# Mutating a minibinder against a Tilletia SXP/RAL-2 family protein

The target is an SXP/RAL-2 family protein from Tilletia, annotated as containing an Ani s 5-like cation-binding domain. Its site is mostly helical and mixes hydrophobic and polar side chains.

Target sequence, possibly a single domain: MFYPRLLQILPFLVLSAMANSAPLPNPSCPSCPTLSPPSVLQTRAGPDPERFLPEIQSWTEEQAKAYHAFTSAVEEQKRLFGFQHVSQLDRLPTADRERFQQLKSVADQALQNMNQAQKKAEHFAHQYRLEQIWAAHVAADEQRVAFYQRL

Starting binder, 91 residues: SEEEKKELIKKMEKILEDVKKGKFDKEKLKEIMELSSFDIPEIRDIVKKIFKVLKKQAKDKQGKIDALFLKNYFGMKWNVKYAKKIYKELY

This is the structural model for those sequences.
């Protein structure tokens, strides 16, 4: 038994991200879509989903940058200390322990930066996805379907 | 292993060629995600090319937006999943 359980990465856990209480548009924001049902009545002249793509691209680039910082720190750690788990640090000389902790601190910060960039990108991706779903359902003659697709 | 790495890269390059020919479906996306679980820079570069091709092949404005959304959102979710897996294994 080699791979089936290790491949329980289900990258489409994106569906569960839809169920997250992602930030909703603020009704007081002049340029944000409203959450009220009447806002769908303006959809023929409504927001262009393309307006969110620059923000999504920017934050995914920031996330990719943080990802590379994370992997670089991990690769340097593996190069210097092999595949040591953090629980094994007490076996190292003090100078090596300090260097390991410095690299772990870089990895910790990079993972934090990845999570922050992801939250920002998810906000705009959620807005894009809502508008994509809405545009498809307007073409299907059932405007109330858009309210049904809301989480 | 270096041999397994080269095989995985070749598989992803074949997927890119299939996508250039217009052969993209849920099974191809699933393969992309499985191969992308490995930390191989060449595979990530090929995945970016795949989504660029999907954007160019889109028949209308909405299709282009969908391709770009999938590229960015999928890549981002993949990065976090992989980083968290490595973090758990080491820390």
């Amino acid at each position: 038994m080699f791979y089936p359980r290790l491949l329980q990465i289900l990258p489409f856990l994106v569906l569960s991200a839809m169920a997250n209480s992602a930030p909703l548009p603020n009704p007081s924001c002049p340029s944000c879509p409203t959450l009220s049902p009447p806002s769908v009545l303006q959809t023929r002249a409504g927001p262009d989903p393309e307006r969110f793509l620059p923000e999504i691209q920017s934050w995914t680039e920031e996330q990719a940058k943080a990802y590379h910082a994370f992997t670089s720190a991990v690769e340097e750690q593996k190069r210097l200390f092999g595949f040591q788990h953090v629980s094994q640090l007490d076996r190292l000389p003090t100078a090596d322990r300090e260097r390991f902790q410095q690299l772990k601190s870089v990895a910790d910060q990079a993972l934090q930066n990845m999570n922050q960039a992801q939250k920002k990108a998810e906000h705009f991706a959620h807005q894009y996805r809502l508008e994509q779903i809405w545009a498809a359902h307007v073409a299907a003659d059932e405007q109330r379907v858009a309210f049904y697709q809301r989480l | 292993s270096e041999e397994e790495k080269k095989e995985l890269i070749k598989k992803m390059e074949k997927i890119l060629e299939d996508v250039k020919k217009g052969k993209f479906d849920k099974e191809k996306l699933k393969e992309i995600m499985e191969l992308s679980s490995f930390d191989i820079p060449e595979i990530r570069d090929i995945v970016k090319k795949i989504f660029k091709v999907l954007k160019k092949q889109a028949k209308d404005k909405q299709g282009k937006i969908d391709a770009l959304f999938l590229k960015n959102y999928f890549g981002m979710k993949w990065n976090v999943k992989y980083a968290k897996k490595i973090y758990k294994e080491l820390y």

The binder initially lays its fourth helix along the site, from target Leu53 and Tyr128, past Gln63 and Tyr67, to Phe70 and Val74. Structures and binding effects alike are computed predictions, not measurements. Each step mutates the best binder so far, called the reference.

## Step 1: Met76 to Tyr, Glu89 to Ala, Leu90 to Lys

If these mutations go ahead, the reference is predicted to remain the better binder. Met76 originally fits among target Gln63, Gln118 and Ala121, Leu90 touches target Val74, and Glu89 contributes little. A rigid ring or a new charge may suit these packed positions poorly, but the variant has no reliable pose to examine.

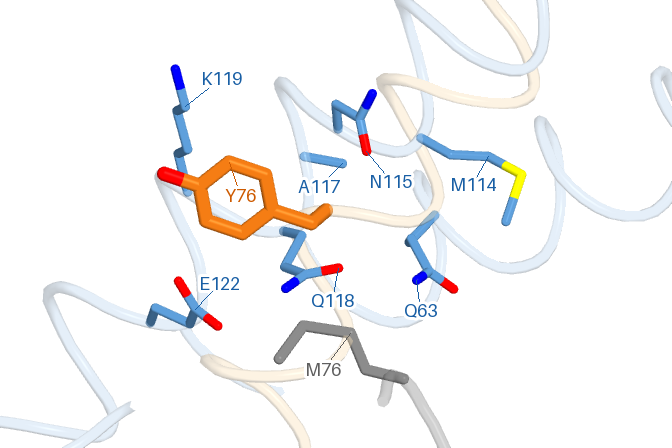
Met76 to Tyr, overlaid on the earlier pose near target Gln63 and Gln118, with the old side chain gray, the new orange and target residues blue. In every panel, a dashed line is a polar contact in that particular model; the discussion ignores those that don't recur across predictions.

## Step 2: Gln57 to Ile, Asp66 to Asn, Tyr82 to Lys

The thing to know about this trio is that it strengthens the predicted interaction, so it becomes the reference. Position 57 makes no lasting contact, Asn66 gives up the aspartate's hydrogen bond to target Tyr128, and Lys82 replaces tyrosine against target Tyr67. The pose shifts and binder Leu90 gains target Phe83, but the contacts do not clearly explain the improvement.

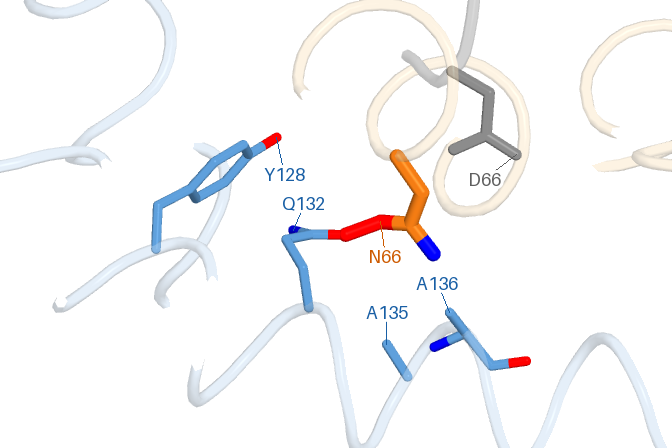
Asp66 to Asn, with target Tyr128 and Gln132.

## Step 3: Tyr73 to Phe, Glu89 to Leu

This pair is a predicted loss for binding. Tyr73 rests against target Glu122, whereas phenylalanine, lacking the hydroxyl, only grazes target Ala121. Position 89 stays peripheral, near target His85. Reduced packing at 73 may contribute.

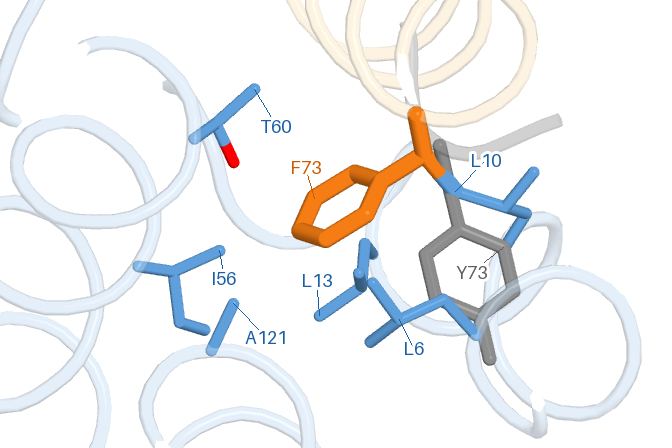
Tyr73 to Phe near target Ala121, with the old binder overlaid on the new pose.

## Step 4: Lys61 to Gly, Gln62 to Ile, Asn79 to Asp

The predicted binding verdict on these mutations is much worsened, and no dependable pose emerges. In the reference, Lys61 forms a salt bridge with target Glu50, Gln62 touches target Pro49, and Asn79 hydrogen-bonds to target Gln63. Glycine removes the charge and can loosen a helix, while aspartate lacks asparagine's hydrogen-bond donor. Either could matter.

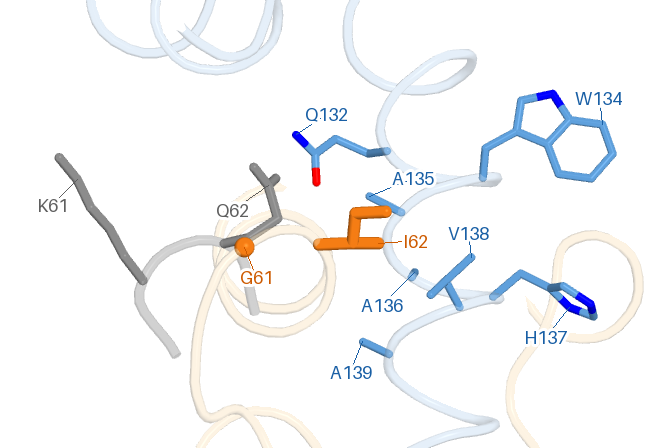
Gln62 to Ile and Lys61 to Gly, overlaid on the earlier pose near target Gln132 and Trp134.

## Step 5: Lys26 to Ile, Leu29 to His, Ala83 to Met

Following these mutations, the complex is predicted to be far less stable, with its geometry uncertain. Lys26 and Leu29, in the second helix, have little target contact in the reference. Ala83, however, nestles among target Tyr67, Phe70 and Met114, where methionine may be too large.

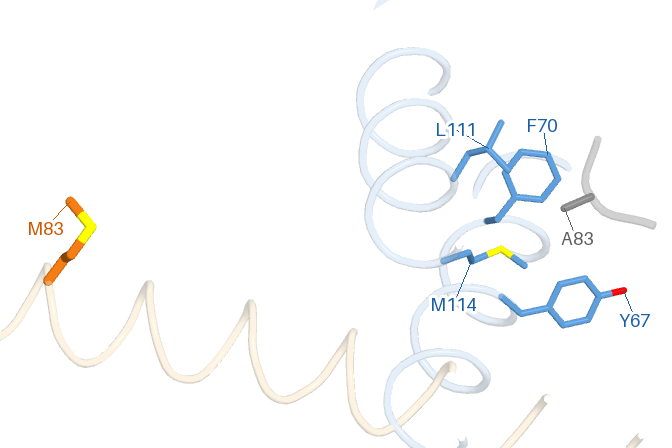
Ala83 to Met, overlaid on the earlier pose among target Tyr67, Phe70 and Met114.

## Step 6: Phe69 to Leu, Asn72 to Gln, Tyr87 to Arg

If this set goes ahead, the reference is expected to bind better than the variant. Leu69 keeps target Ile56 and trades Ala125 for Leu53 and Tyr128, while Gln72 still touches target Thr60. Arg87 turns a hydrogen bond with target Asp108 into a salt bridge, but loses target Leu111 and approaches the like charge of target Lys104. Those costs may outweigh the new ion pair.

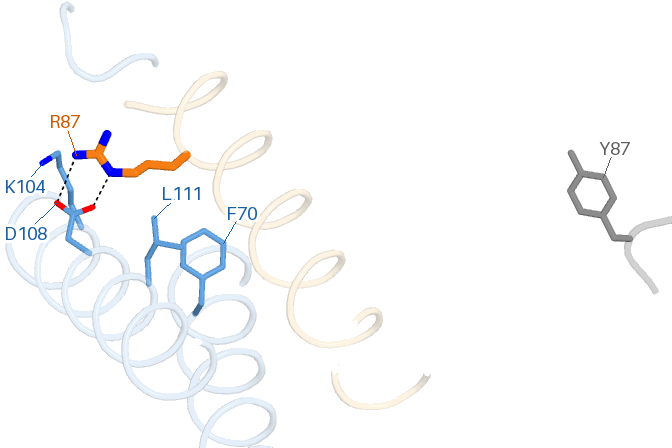
Tyr87 to Arg near target Lys104 and Asp108, with the old binder overlaid on the new pose.

## Step 7: Tyr73 to Leu, Leu90 to Phe

What matters about this pair is that it strengthens the modelled interaction, making a new reference. Leu73 exchanges target Glu122 for Ala121, a better match for a nonpolar side chain. Phe90 keeps target Val74 and reaches Gln77 and Lys78, although the leucine's contacts with target Phe83 and the Val86 backbone lapse. The broad ring plausibly covers this surface better.

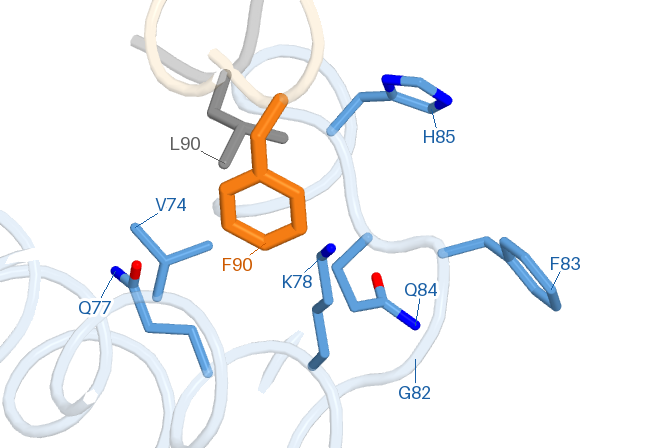
Leu90 to Phe, with target Val74, Gln77 and Lys78.

## Step 8: Asp60 to Ala, Lys77 to Met, Val80 to Tyr

These mutations are a computed loss for binding. Positions 60 and 77 offer little contact before or after. Tyr80 keeps target Met114 but swaps Gln118 for Asn115. Its bulk may drive the accompanying shift, in which binder Lys61 loses its salt bridge and binder Gln62 leaves target Pro49.

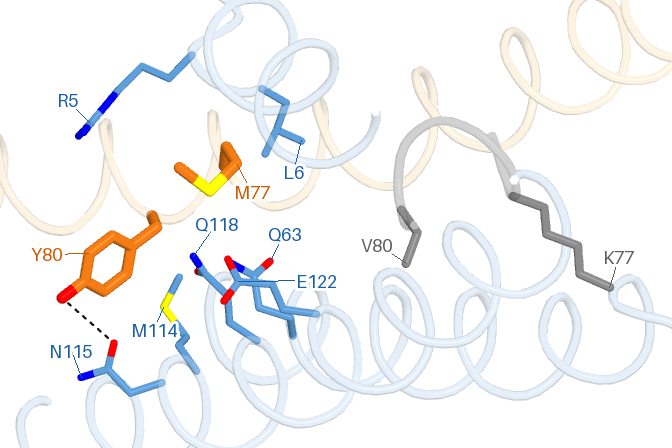
Val80 to Tyr and Lys77 to Met near target Met114 and Asn115, with the old binder overlaid on the new pose.

## Step 9: Phe69 to Ile, Lys81 to Leu

The predicted binding verdict here is improved, and both mutations are retained. Ile69 adds target Tyr128 to the phenylalanine's contact with Ile56, while position 81 stays off the interface. Binder Asn72 gains a hydrogen bond to target Thr60. A compact side chain may seat the helix better; leucine reaches the same residues in step 6, where its companion mutations could mask a benefit.

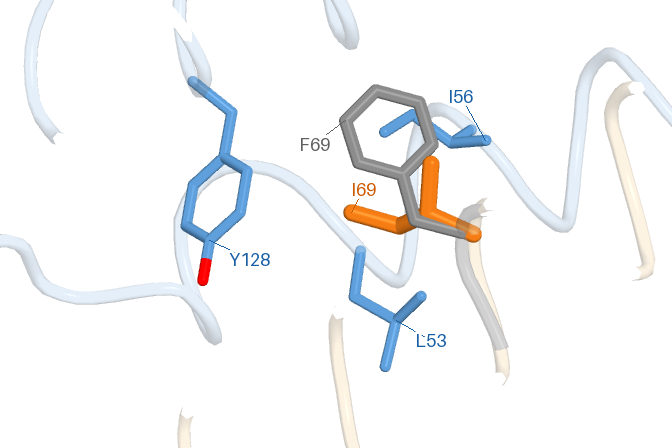
Phe69 to Ile near target Ile56 and Tyr128, with the old binder overlaid on the new pose.

## Step 10: Leu29 to Asp, Leu68 to Ser, Asn79 to Pro

After these mutations, the modelled complex is much less stable. Asp29 trades packing on target Leu15 for a hydrogen bond to Tyr148, and Ser68 offers target Leu53 less nonpolar surface. Pro79 still touches target Tyr67 but loses the hydrogen bond to Gln63. Lacking a backbone NH, proline probably also disturbs the binding helix.

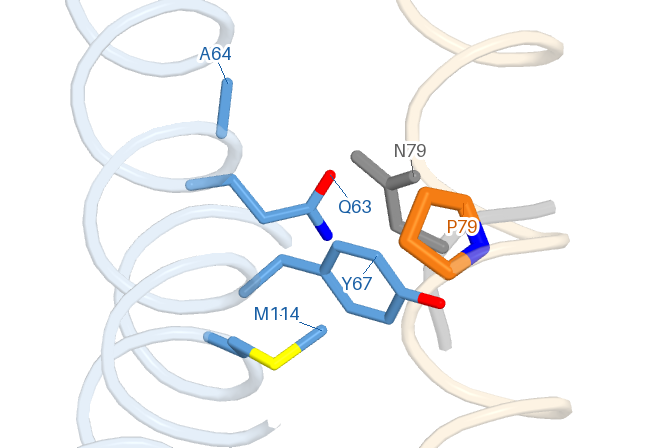
Asn79 to Pro, with target Gln63 and Tyr67.

## Step 11: Asp25 to Thr, Gly63 to Ile, Asn66 to Ile

With these mutations in place, the reference is predicted to be by far the better binder. Thr25 barely reaches the target. Binder position 63, previously free, now meets target Trp134, His137 and Val138. Ile66 abandons target Met18 and a hydrogen bond to Tyr128 for Pro49, Ile133 and Trp134. The new hydrophobic contacts may pull the helix out of place, since binder Asn79 loses target Tyr67.

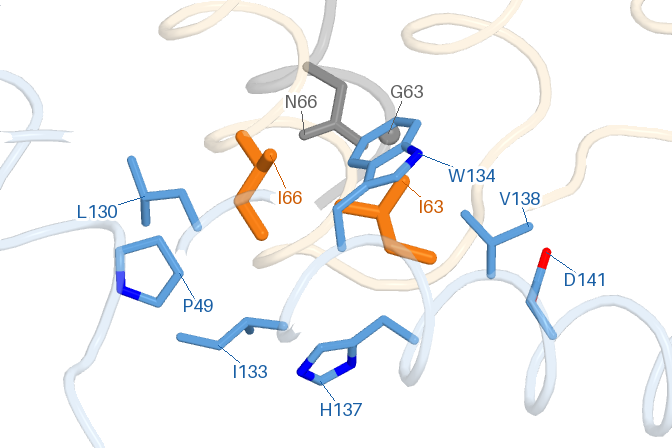
Asn66 to Ile and Gly63 to Ile, with target Ile133, Trp134 and His137.

## Step 12: Ile65 to Thr, Val80 to Gln, Tyr87 to Leu

The point about this trio is that it strengthens the predicted interaction, and it becomes the reference. Thr65 keeps target Pro49 and Leu53 and adds Tyr128, while Leu87 preserves packing on target Phe70 and Leu111. Where valine only brushes the surface, Gln80 lies against target Met114 and hydrogen-bonds to Asn115 and Gln118. Its long, flexible amide may help offset the loss of binder Lys61's salt bridge.

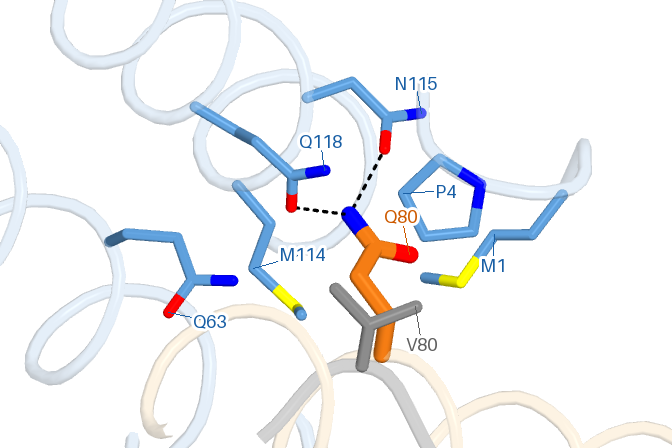
Val80 to Gln, with target Met114, Asn115 and Gln118.

## Step 13: Leu68 to Gln, Phe90 to His

This pair is an expected loss for binding. Gln68 still meets target Leu53, but with a polar side chain. His90 hydrogen-bonds to target Gln77 and the Gln84 backbone, yet gives up target Phe83, Phe100 and the backbone bond to Val86 that Phe90 makes in the current reference. Polar contacts appear a poor substitute for this aromatic packing.

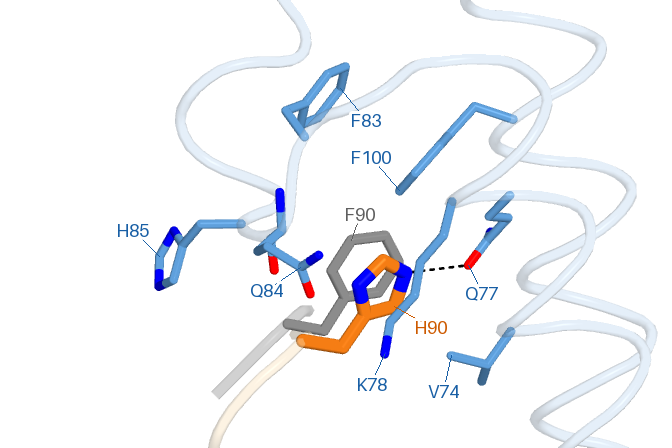
Phe90 to His, with target Gln77, Phe83, Gln84 and Phe100.

## Step 14: Lys82 to Tyr, Glu89 to Arg

The computed binding verdict on this pair is worsened. Tyr82 touches target Tyr67 just as lysine does, and Arg89 loses only glancing contacts with target Gln84 and His85. The pose shifts and binder Asn72 loses its hydrogen bond, but the local contacts leave the cause unclear.

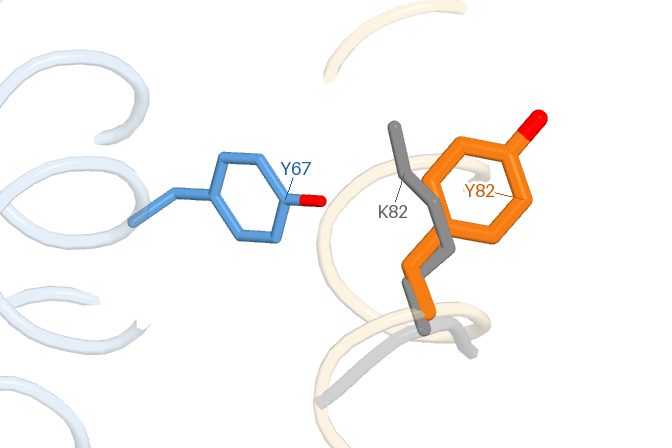
Lys82 to Tyr, with target Tyr67.

## Step 15: Lys59 to His, Met76 to Val

Following these mutations, the predicted complex is far less stable. Loop position 59 makes no persistent contact either way. Val76 keeps target Thr60, Gln63 and Gln118 but no longer reaches Ala121. Together with the tyrosine of step 1, this suggests that the position needs both length and flexibility.

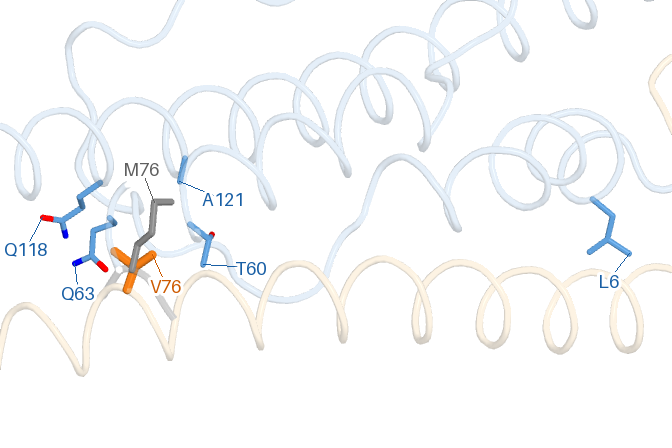
Met76 to Val, with target Gln63, Gln118 and Ala121.

## Step 16: Thr65 to Ile, Asn66 to Asp, Leu73 to Tyr

If these reversions go ahead, the reference is predicted to stay the better binder. Ile65 exchanges target Pro49 for Glu50, and Asp66 hydrogen-bonds to target Tyr128 instead of Gln132. Leu73, which by now packs against target Leu6 and Leu10, gives way to a tyrosine touching only target Leu7. Poorer hydrophobic packing may outweigh binder Lys61's restored salt bridge.

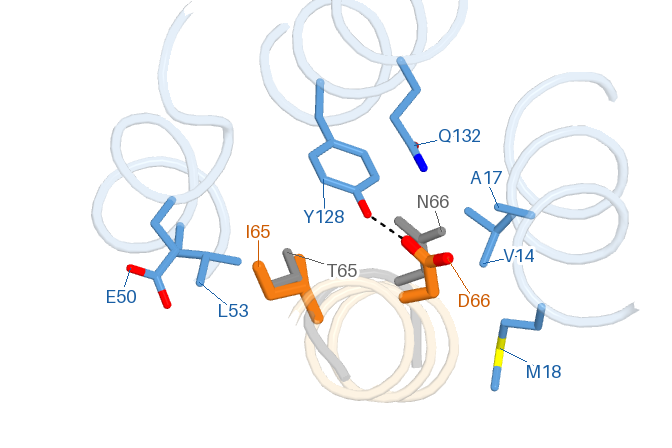
Asn66 to Asp and Thr65 to Ile, with target Glu50, Tyr128 and Gln132.

## What the target wants from a binder

The best design combines steps 2, 7, 9 and 12. It has a confidently modelled interface and is predicted to bind far better than the start.

Final binder: SEEEKKELIKKMEKILEDVKKGKFDKEKLKEIMELSSFDIPEIRDIVKKIFKVLKKIAKDKQGKTNALILKNLFGMKWNQLKAKKILKEFY

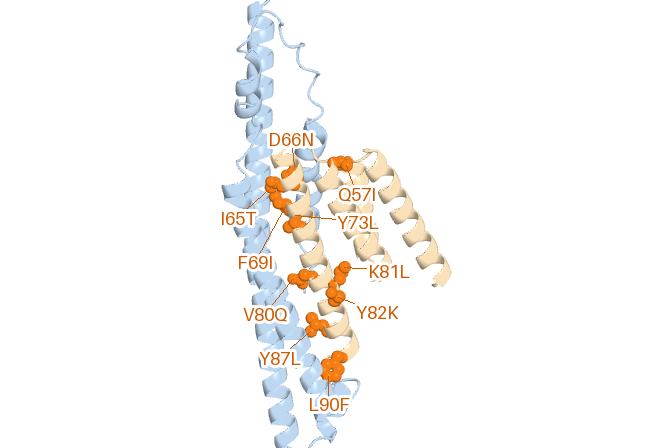
The final complex, with the target pale blue, the binder pale orange and side chains that differ from the start as orange spheres.

Because every step changes several residues, individual preferences remain inferences. The predictions favor a continuous fourth helix with fitted nonpolar side chains: Ile69 against target Ile56 and Tyr128, Leu73 against target Leu6 and Leu10, flexible Met76 reaching target Ala121, small Ala83 and aliphatic Leu87 beside target Phe70, and aromatic Phe90 among target Val74, Phe83 and Phe100.

Between these, they favor neutral amides: binder Asn66, Asn72, Asn79 and Gln80 hydrogen-bond to target Gln132, Thr60, Gln63 and Asn115, respectively. They disfavor proline within the helix, added bulk at binder positions 76 and 83, polar replacements at 68 and 90, and salt bridges gained at the expense of hydrophobic packing.